Lecture Notes: Designing a Minibinder Against a Kinase Inhibitor Protein

The target was a kinase inhibitor protein, and the sequence used may be only one domain of it.

Target sequence: MANDPLWRLPEVPSFSLTSTDFTDGGELPTSARGSDVGGEDRSPALAWTGAPEGTQSYVLTVYDPDAPTGSGFWHWSLTDIPASATELPAGAGTDDALLPAEALRRRNEFGTDTFLGAAPPAGHGAHRYVFTLSALDVPVLEAPADATPAVVGFVLREHILGRAQLTGTQETPAA

Starting binder, a 77-residue minibinder: SAEEKLAYVERFVQLVRGVEDLEEARRIFEENRAEVYEMLRKFGPAMAQGAEAYMAYRGISAAAIRAFLDAARELSQ

A model of the two together, with the target as the first chain:
Amino acid sequence: MANDPLWRLPEVPSFSLTSTDFTDGGELPTSARGSDVGGEDRSPALAWTGAPEGTQSYVLTVYDPDAPTGSGFWHWSLTDIPASATELPAGAGTDDALLPAEALRRRNEFGTDTFLGAAPPAGHGAHRYVFTLSALDVPVLEAPADATPAVVGFVLREHILGRAQLTGTQETPAA
Amino acid sequence: SAEEKLAYVERFVQLVRGVEDLEEARRIFEENRAEVYEMLRKFGPAMAQGAEAYMAYRGISAAAIRAFLDAARELSQ
């Protein structure tokens, strides 16, 4: 794809990120749509394997590079996921009981700290929702409390050991 | 809450969806001035920036977004 969000990022070993709710390149579950557009704002279940040795924490982000903003739209930003975690259950994007205690919700592009469901404009065709899990060599990412997803991505560059990606799609049909 | 914040902005999205004319959009936000004010009062003026980003993501016209930002700035003074 011409619009590759990894274009200028460090080259690091990849590992596996999967979901029981959708396949890579496949359609996101309806529950992951925005609640005001027929969904539940419910983050999909995620699981991962094969993280590099030395991993002490993970950062998870969800990014729509196809948003008509000129710079995409960040739906979810989560740091300090502990090295012991190998999954997040569906709904972890909103329900604190479903997150490891160490994990820290960071701001999304709307300025809240939860998973925002997919709500692409009608008639655009499919938008991509890129789930990126970055394995880091520190247990806590030092970033400002109000760090944007872009700042989180920039700061983690010095600590990244590996990256896993999983892409889902969502489309709102033309009226 | 995050749900409350989104509910305000999604309502604004619905009010101006398909509106391309700046003066029409200005009229709509003037008619809904109390709701814009209440959002800013509850969540602070920085909420206008998140609302702008979300409206853009939802494909709202530049004119309608401008009208919203003008209303928010006026009400934040």

All structures and binding changes in these notes were computed by a model that scores predicted interfaces; none were measured.

1. The first mutant carried G50S, in helix 3 of the binder. It ranked far worse than the starting design, which remained the running best. Gly50 had sat at the edge of the interface, only just reaching Glu109 and Phe110 in a loop of the target. With serine there, the model no longer settled on a reliable placement of the binder. A likely reason is size: glycine has no side chain, and even a small one may have been too much at this spot.

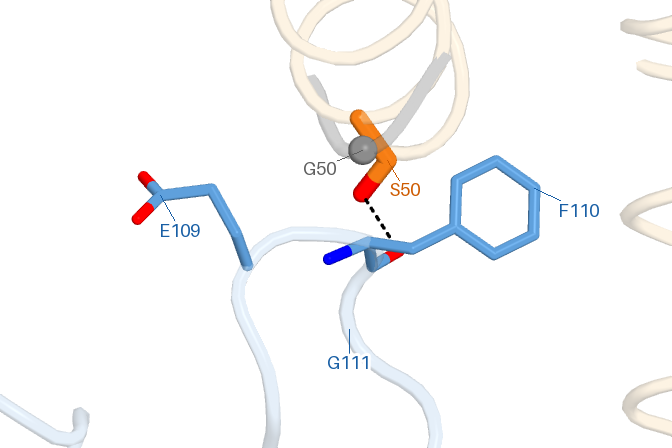
Close-up of G50S, with the old side chain in gray, the new one in orange and target residues Glu109, Phe110 and Gly111 in blue. Dashes in these pictures mark polar contacts in a single prediction; the description keeps to bonds found in a majority of the models.

2. The second mutant carried A56L, also in helix 3 of the binder. The predicted effect was strongly negative, and the starting design stayed the running best. Ala56 had made only slight contact with the target's loop residues Pro68 and Thr69. After the change to leucine, no dependable binding arrangement was predicted. Leucine is much bulkier than alanine, so crowding against this loop is a plausible explanation.

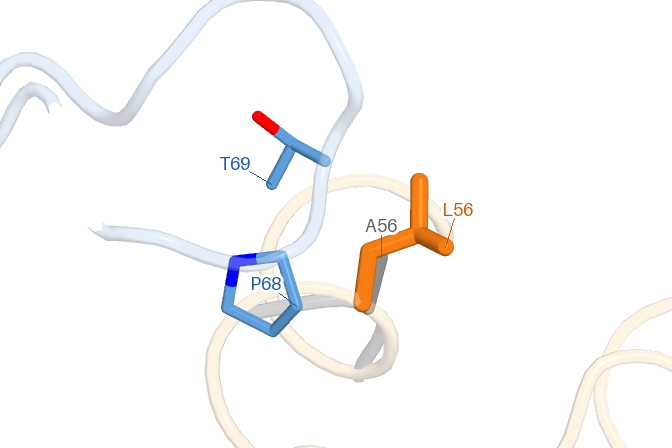
Close-up of A56L, with target residues Pro68 and Thr69.

3. The third mutant carried A34E, in helix 2 of the binder. It ranked better than the starting design and became the running best. Neither Ala34 nor Glu34 held a lasting contact with the target, so the mutation did not act by direct touch. Elsewhere, the binder's Arg58 gained a salt bridge with target Asp36, while the binder's Glu10 came close to target Asp41, a pairing of like charges. The new salt bridge may have contributed, but the contacts do not show how position 34 would have caused it.

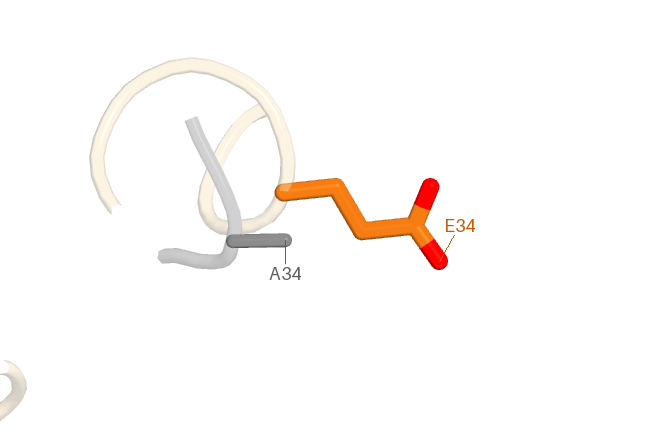
Close-up of A34E, where no target residue is close enough to be drawn.

4. The next mutant combined A51V + Y54I + Y57M + R58I, all in helix 3 of the binder. Together they were predicted to be highly deleterious, and the A34E design was kept. In that design, Ala51 lightly touched target Phe110, and Tyr54 packed against target Phe73 and Phe110. Tyr57 lay against Ala67, Phe73, His75, Ala119 and Pro120 of the target, with hydrogen bonds to Tyr129 and the backbone of Ala119. Arg58 paired with target Asp36 and rested on Ala119. None of these contacts could be relied on in the mutant's prediction. Swapping three polar-capable side chains for purely hydrophobic ones probably hurt, though the four mutations cannot be told apart here.

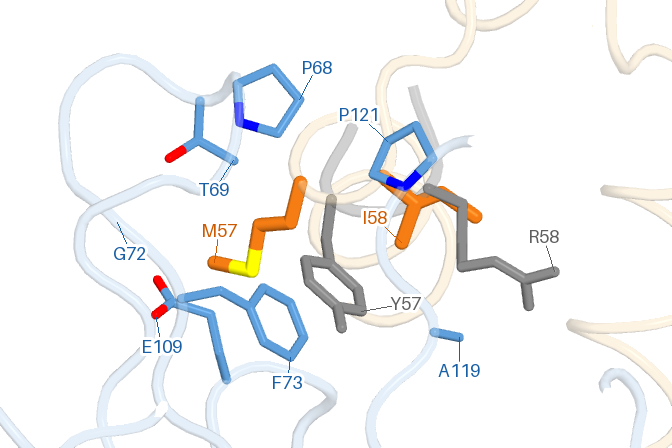
Close-up of Y57M and R58I, with the mutant laid onto the earlier design's pose and target residues Pro68, Thr69, Gly72, Phe73, Glu109, Ala119 and Pro121.

5. Mutant 5 tested Y54L alone, in helix 3 of the binder. It ranked far worse than the running best, which did not change. Tyr54 had packed against two aromatic residues of the target, Phe73 in a strand and Phe110 in a loop. With leucine, the model lost confidence in the whole placement. Leucine is hydrophobic but has no aromatic ring, which may be what this pair of phenylalanines required.

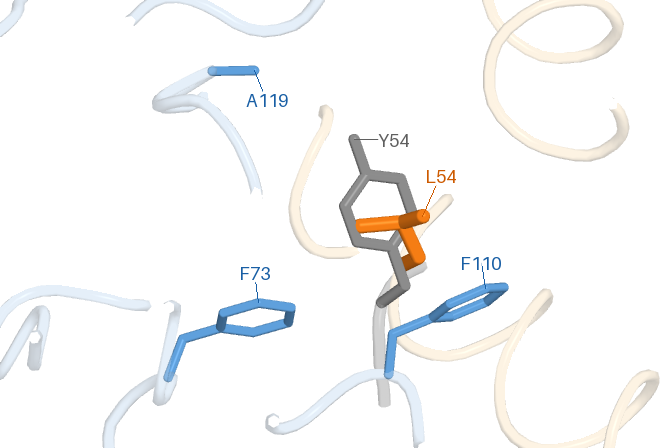
Close-up of Y54L, with target residues Phe73, Phe110 and Ala119.

6. Mutant 6 joined Q14M in helix 1 of the binder to G50Q + Y54W + R58K in helix 3. The set was predicted to be strongly deleterious, so the A34E design was carried forward again. Before the change, Gln14 had brushed target Asp36, Gly50 had sat near Glu109 and Phe110, Tyr54 had packed against Phe73 and Phe110, and Arg58 had paired with Asp36 and rested on Ala119. Afterwards no trustworthy pose remained. Glutamine at position 50 may have been too large, as serine seemed to be, but the other three mutations could equally have mattered.

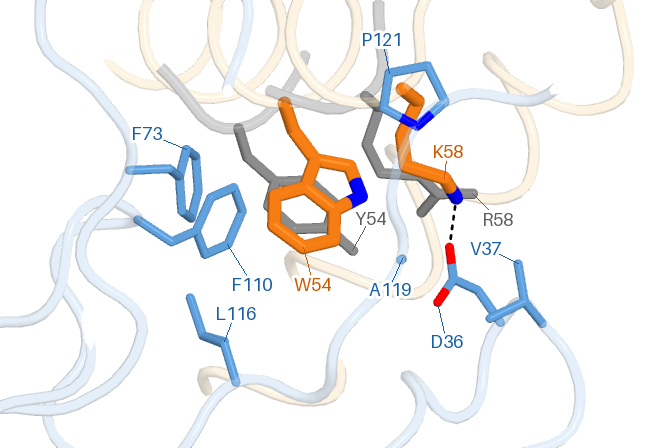
Close-up of R58K and Y54W, with target residues Asp36, Val37, Phe73, Phe110, Leu116, Ala119 and Pro121.

7. Mutant 7 carried A53K, in helix 3 of the binder. This time the predicted effect was positive, and the mutant became the running best. Ala53 had been only marginally in contact with target Phe73 and Glu109. Lys53 packed against Glu109 and formed a salt bridge with it. The simplest inference is charge: a positive side chain met a negative one that alanine could not engage.

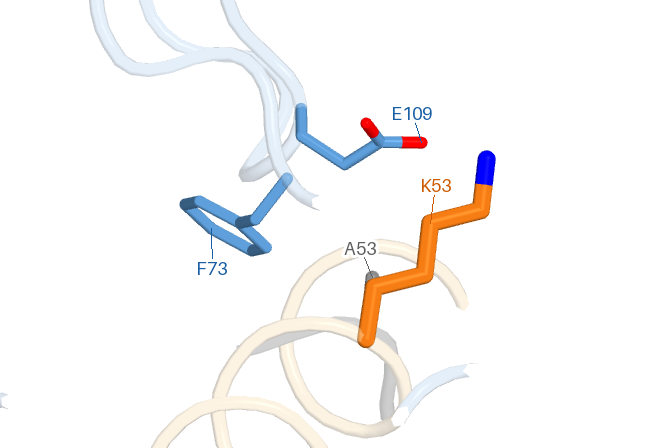
Close-up of A53K, with target residues Phe73 and Glu109.

8. Mutant 8 combined K5A + E10N in helix 1 of the binder, M47I in helix 3 and A71L in helix 4. It ranked better than the A53K design and replaced it as the running best. Position 5 kept its packing on target Phe110 but gave up Thr112. Position 10 still rested on target Asp36, now without a negative charge facing Asp36 and Asp41. Position 47 packed on Phe110 both before and after, and position 71 had no lasting target contact in either form. The binder's unchanged Ala2 also gained contact with target Thr114. Relief of the like-charge repulsion at position 10 is a reasonable inference, but the four mutations were never separated.

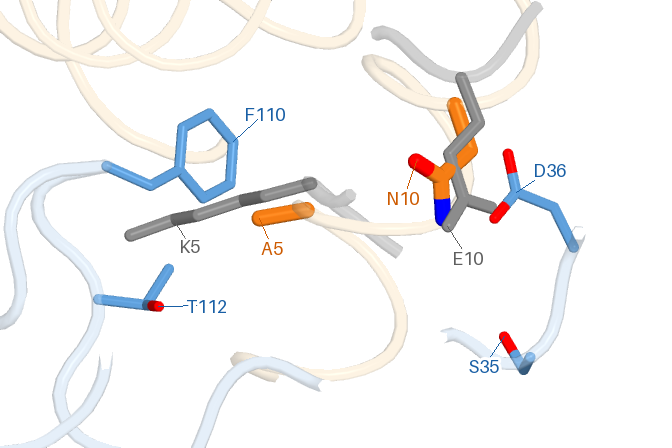
Close-up of E10N and K5A, with target residues Ser35, Asp36, Phe110 and Thr112.

9. Mutant 9 placed A51F in helix 3 of the binder. It ranked far worse, and mutant 8 remained the running best. Ala51 had only grazed target Phe110, whereas Phe51 packed fully against it. In exchange, the binder's Ile47 lost its own packing on that same phenylalanine. The large ring perhaps displaced a neighbor, so a new contact did not amount to a net gain.

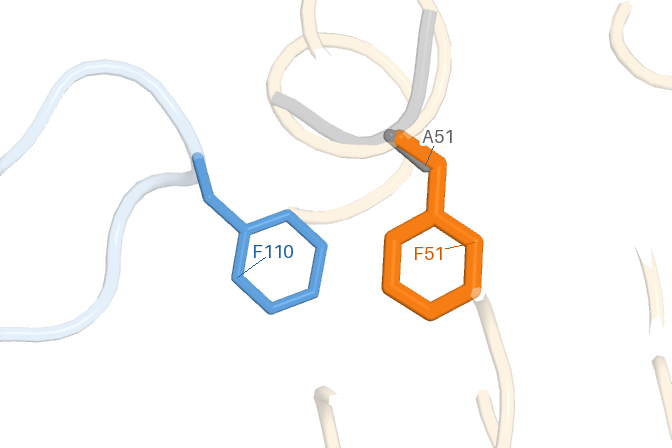
Close-up of A51F, with target residue Phe110.

10. Mutant 10 joined L6F in helix 1 of the binder to I47L + K53R + Y54E in helix 3. The combination was predicted to be highly deleterious, leaving the running best in place. Leu6 had packed on target Leu116, Ile47 on Phe110, Lys53 on Glu109 with a salt bridge, and Tyr54 on Phe73 and Phe110. The mutant gave no pose that could be trusted. Y54E is one suspect, since it set a charged side chain against two hydrophobic rings, but the grouping leaves the cause open.

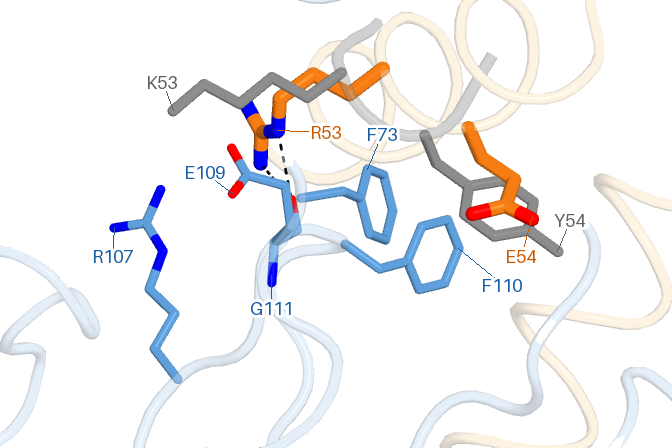
Close-up of K53R and Y54E, with target residues Phe73, Arg107, Glu109, Phe110 and Gly111.

11. Mutant 11 tested Y57L alone, in helix 3 of the binder. It ranked far worse, and mutant 8 was retained. Tyr57 had packed against target Ala67, Phe73, His75, Ala119 and Pro120, and had hydrogen-bonded to Tyr129 and the backbone of Ala119. Leu57 kept only the packing on Ala67 and Phe73, and the binder's Arg58 lost its hydrogen bond to the Ala119 backbone as well. Leucine's side chain cannot hydrogen-bond, which probably explains part of the predicted loss.

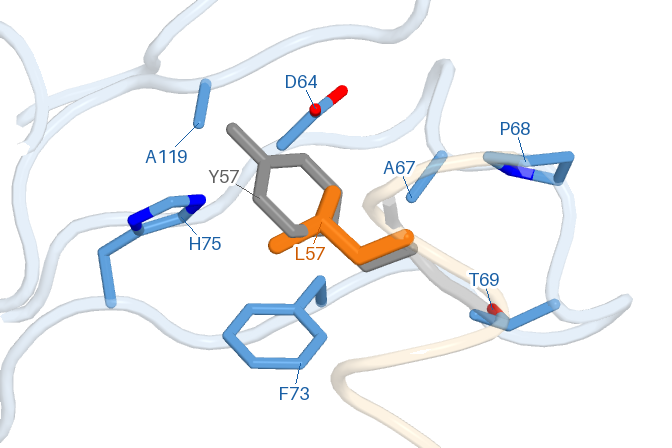
Close-up of Y57L, with target residues Asp64, Ala67, Pro68, Thr69, Phe73, His75 and Ala119.

12. Mutant 12 made the conservative mutation R58K, in helix 3 of the binder. Even so, it was predicted to be strongly deleterious, and the running best stood. Arg58 had a salt bridge with target Asp36, a hydrogen bond to the backbone of Ala119 and packing on Ala119. Lys58 showed all three as well. The listed contacts therefore do not explain the drop.

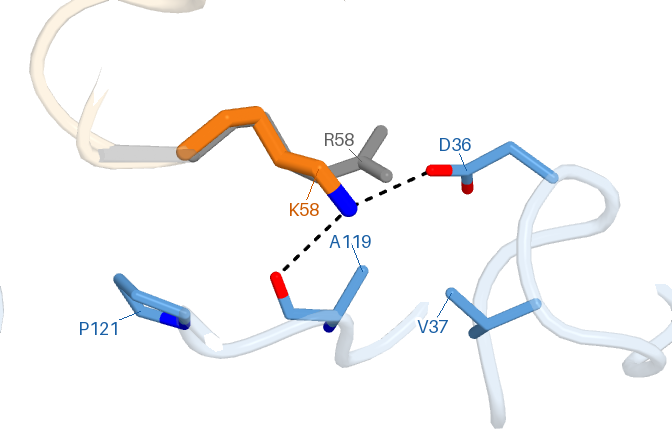
Close-up of R58K, with target residues Asp36, Val37, Ala119 and Pro121.

13. Mutant 13 carried Y57W, in helix 3 of the binder. It too ranked far worse than mutant 8, which was kept. Trp57 still packed on target Ala67, Phe73, His75 and Ala119, added Ala118, and hydrogen-bonded to Asp64. It lost Pro120 and both of tyrosine's hydrogen bonds, to Tyr129 and the Ala119 backbone. Keeping an aromatic ring was evidently not enough; the loss of those two bonds may be the reason.

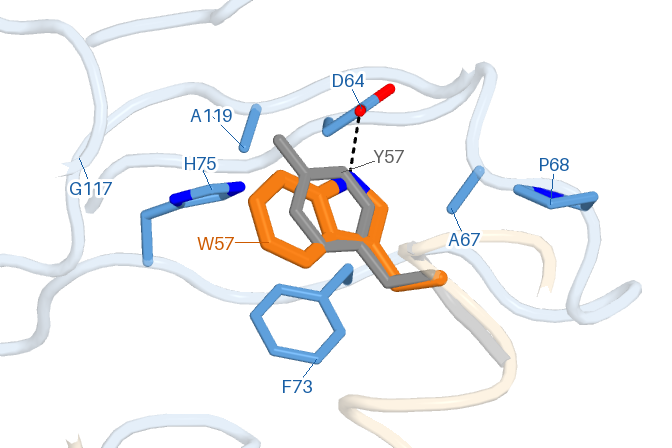
Close-up of Y57W, with target residues Asp64, Ala67, Pro68, Phe73, His75, Gly117 and Ala119.

14. Mutant 14 isolated K53R, in helix 3 of the binder. It was predicted to be neutral, and mutant 8 stayed the running best. Lys53 and Arg53 both packed against target Glu109 and formed a salt bridge with it, and arginine added a hydrogen bond to the Glu109 backbone. Positive charge seems to have been the main requirement, and both residues supplied it. K53R alone, then, probably did not sink mutant 10.

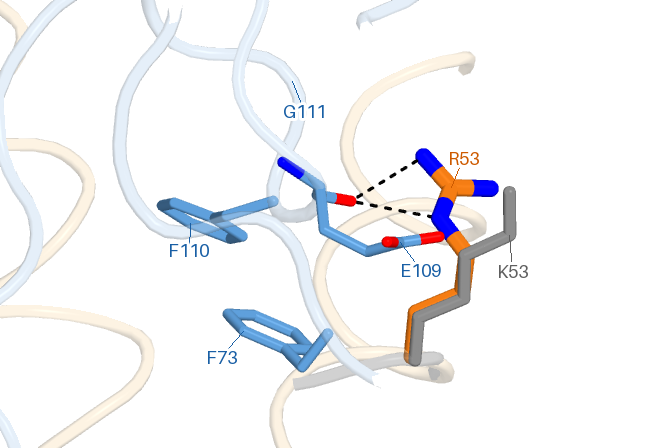
Close-up of K53R, with target residues Phe73, Glu109, Phe110 and Gly111.

15. Mutant 15 carried N10S, in helix 1 of the binder. The predicted effect was strongly negative, so mutant 8 was again carried forward. Asn10 had packed on target Asp36. Ser10 did the same and also gained a hydrogen bond to Asp36. On contacts alone this should have looked harmless or better, so the result is unexplained.

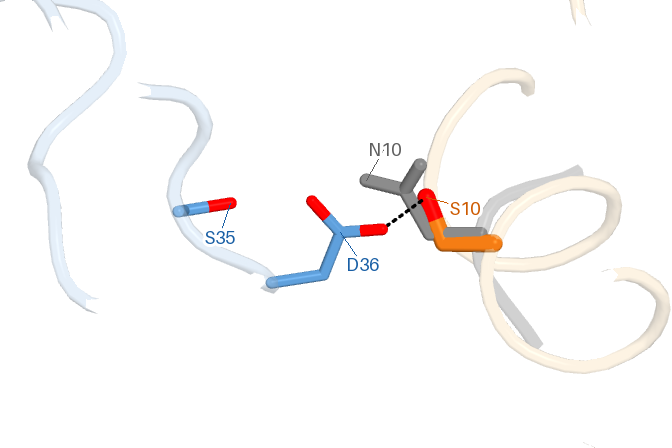
Close-up of N10S, with target residues Ser35 and Asp36.

16. Mutant 16 carried A2V, in helix 1 of the binder. It ranked worse than mutant 8, which was not replaced. Both Ala2 and Val2 packed on the target's loop residues Thr112 and Thr114. Valine's extra bulk may have fitted less well, but the unchanged contacts do not show it.

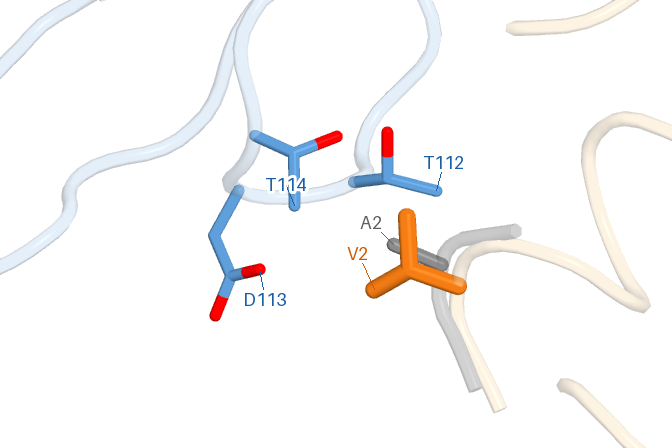
Close-up of A2V, with target residues Thr112, Asp113 and Thr114.

The overall best was mutant 8, which carried K5A + E10N + A34E + M47I + A53K + A71L relative to the start and was predicted to bind far better than it.

Final binder: SAEEALAYVNRFVQLVRGVEDLEEARRIFEENREEVYEMLRKFGPAIAQGAEKYMAYRGISAAAIRAFLDLARELSQ

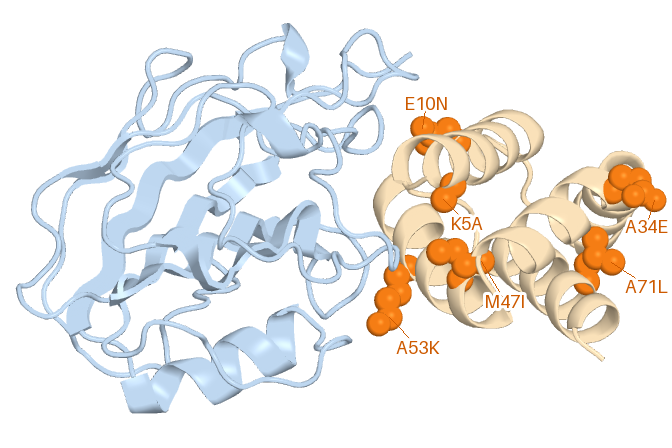
The whole final complex, with the target in pale blue, the binder in pale orange and the side chains that differ from the start as orange spheres.

What this target wants from a binder

The predictions favored an interface built mainly on helix 3 of the binder, with support from helix 1. Tyr57 was central: it combined packing around target Phe73, His75 and Ala119 with hydrogen bonds to Tyr129 and the Ala119 backbone, and neither leucine nor tryptophan replaced it. Tyr54 suited target Phe73 and Phe110, and leucine alone was a poor substitute; isoleucine, tryptophan and glutamate failed only in combinations, so their own effects remain uncertain.

Charge mattered at the edges. Position 53 called for a positive side chain facing target Glu109, and lysine and arginine served about equally. Position 58 favored arginine near target Asp36 and Ala119, for reasons the contacts did not reveal. Near Asp36 and Asp41, a negative side chain at position 10 looked unwise, and asparagine was preferred to serine, though the gain from E10N was never isolated.

Small residues were favored where helix 3 ran close to the target: glycine at 50 and alanine at 51 and 56. In helix 1, alanine at 2 was preferred to valine. Hydrophobic side chains at 6 and 47 packed on Leu116 and Phe110, but their alternatives were tested only in groups. The broader lesson is to judge a mutation by the whole interface, since added contacts at positions 10 and 51 came with worse predictions.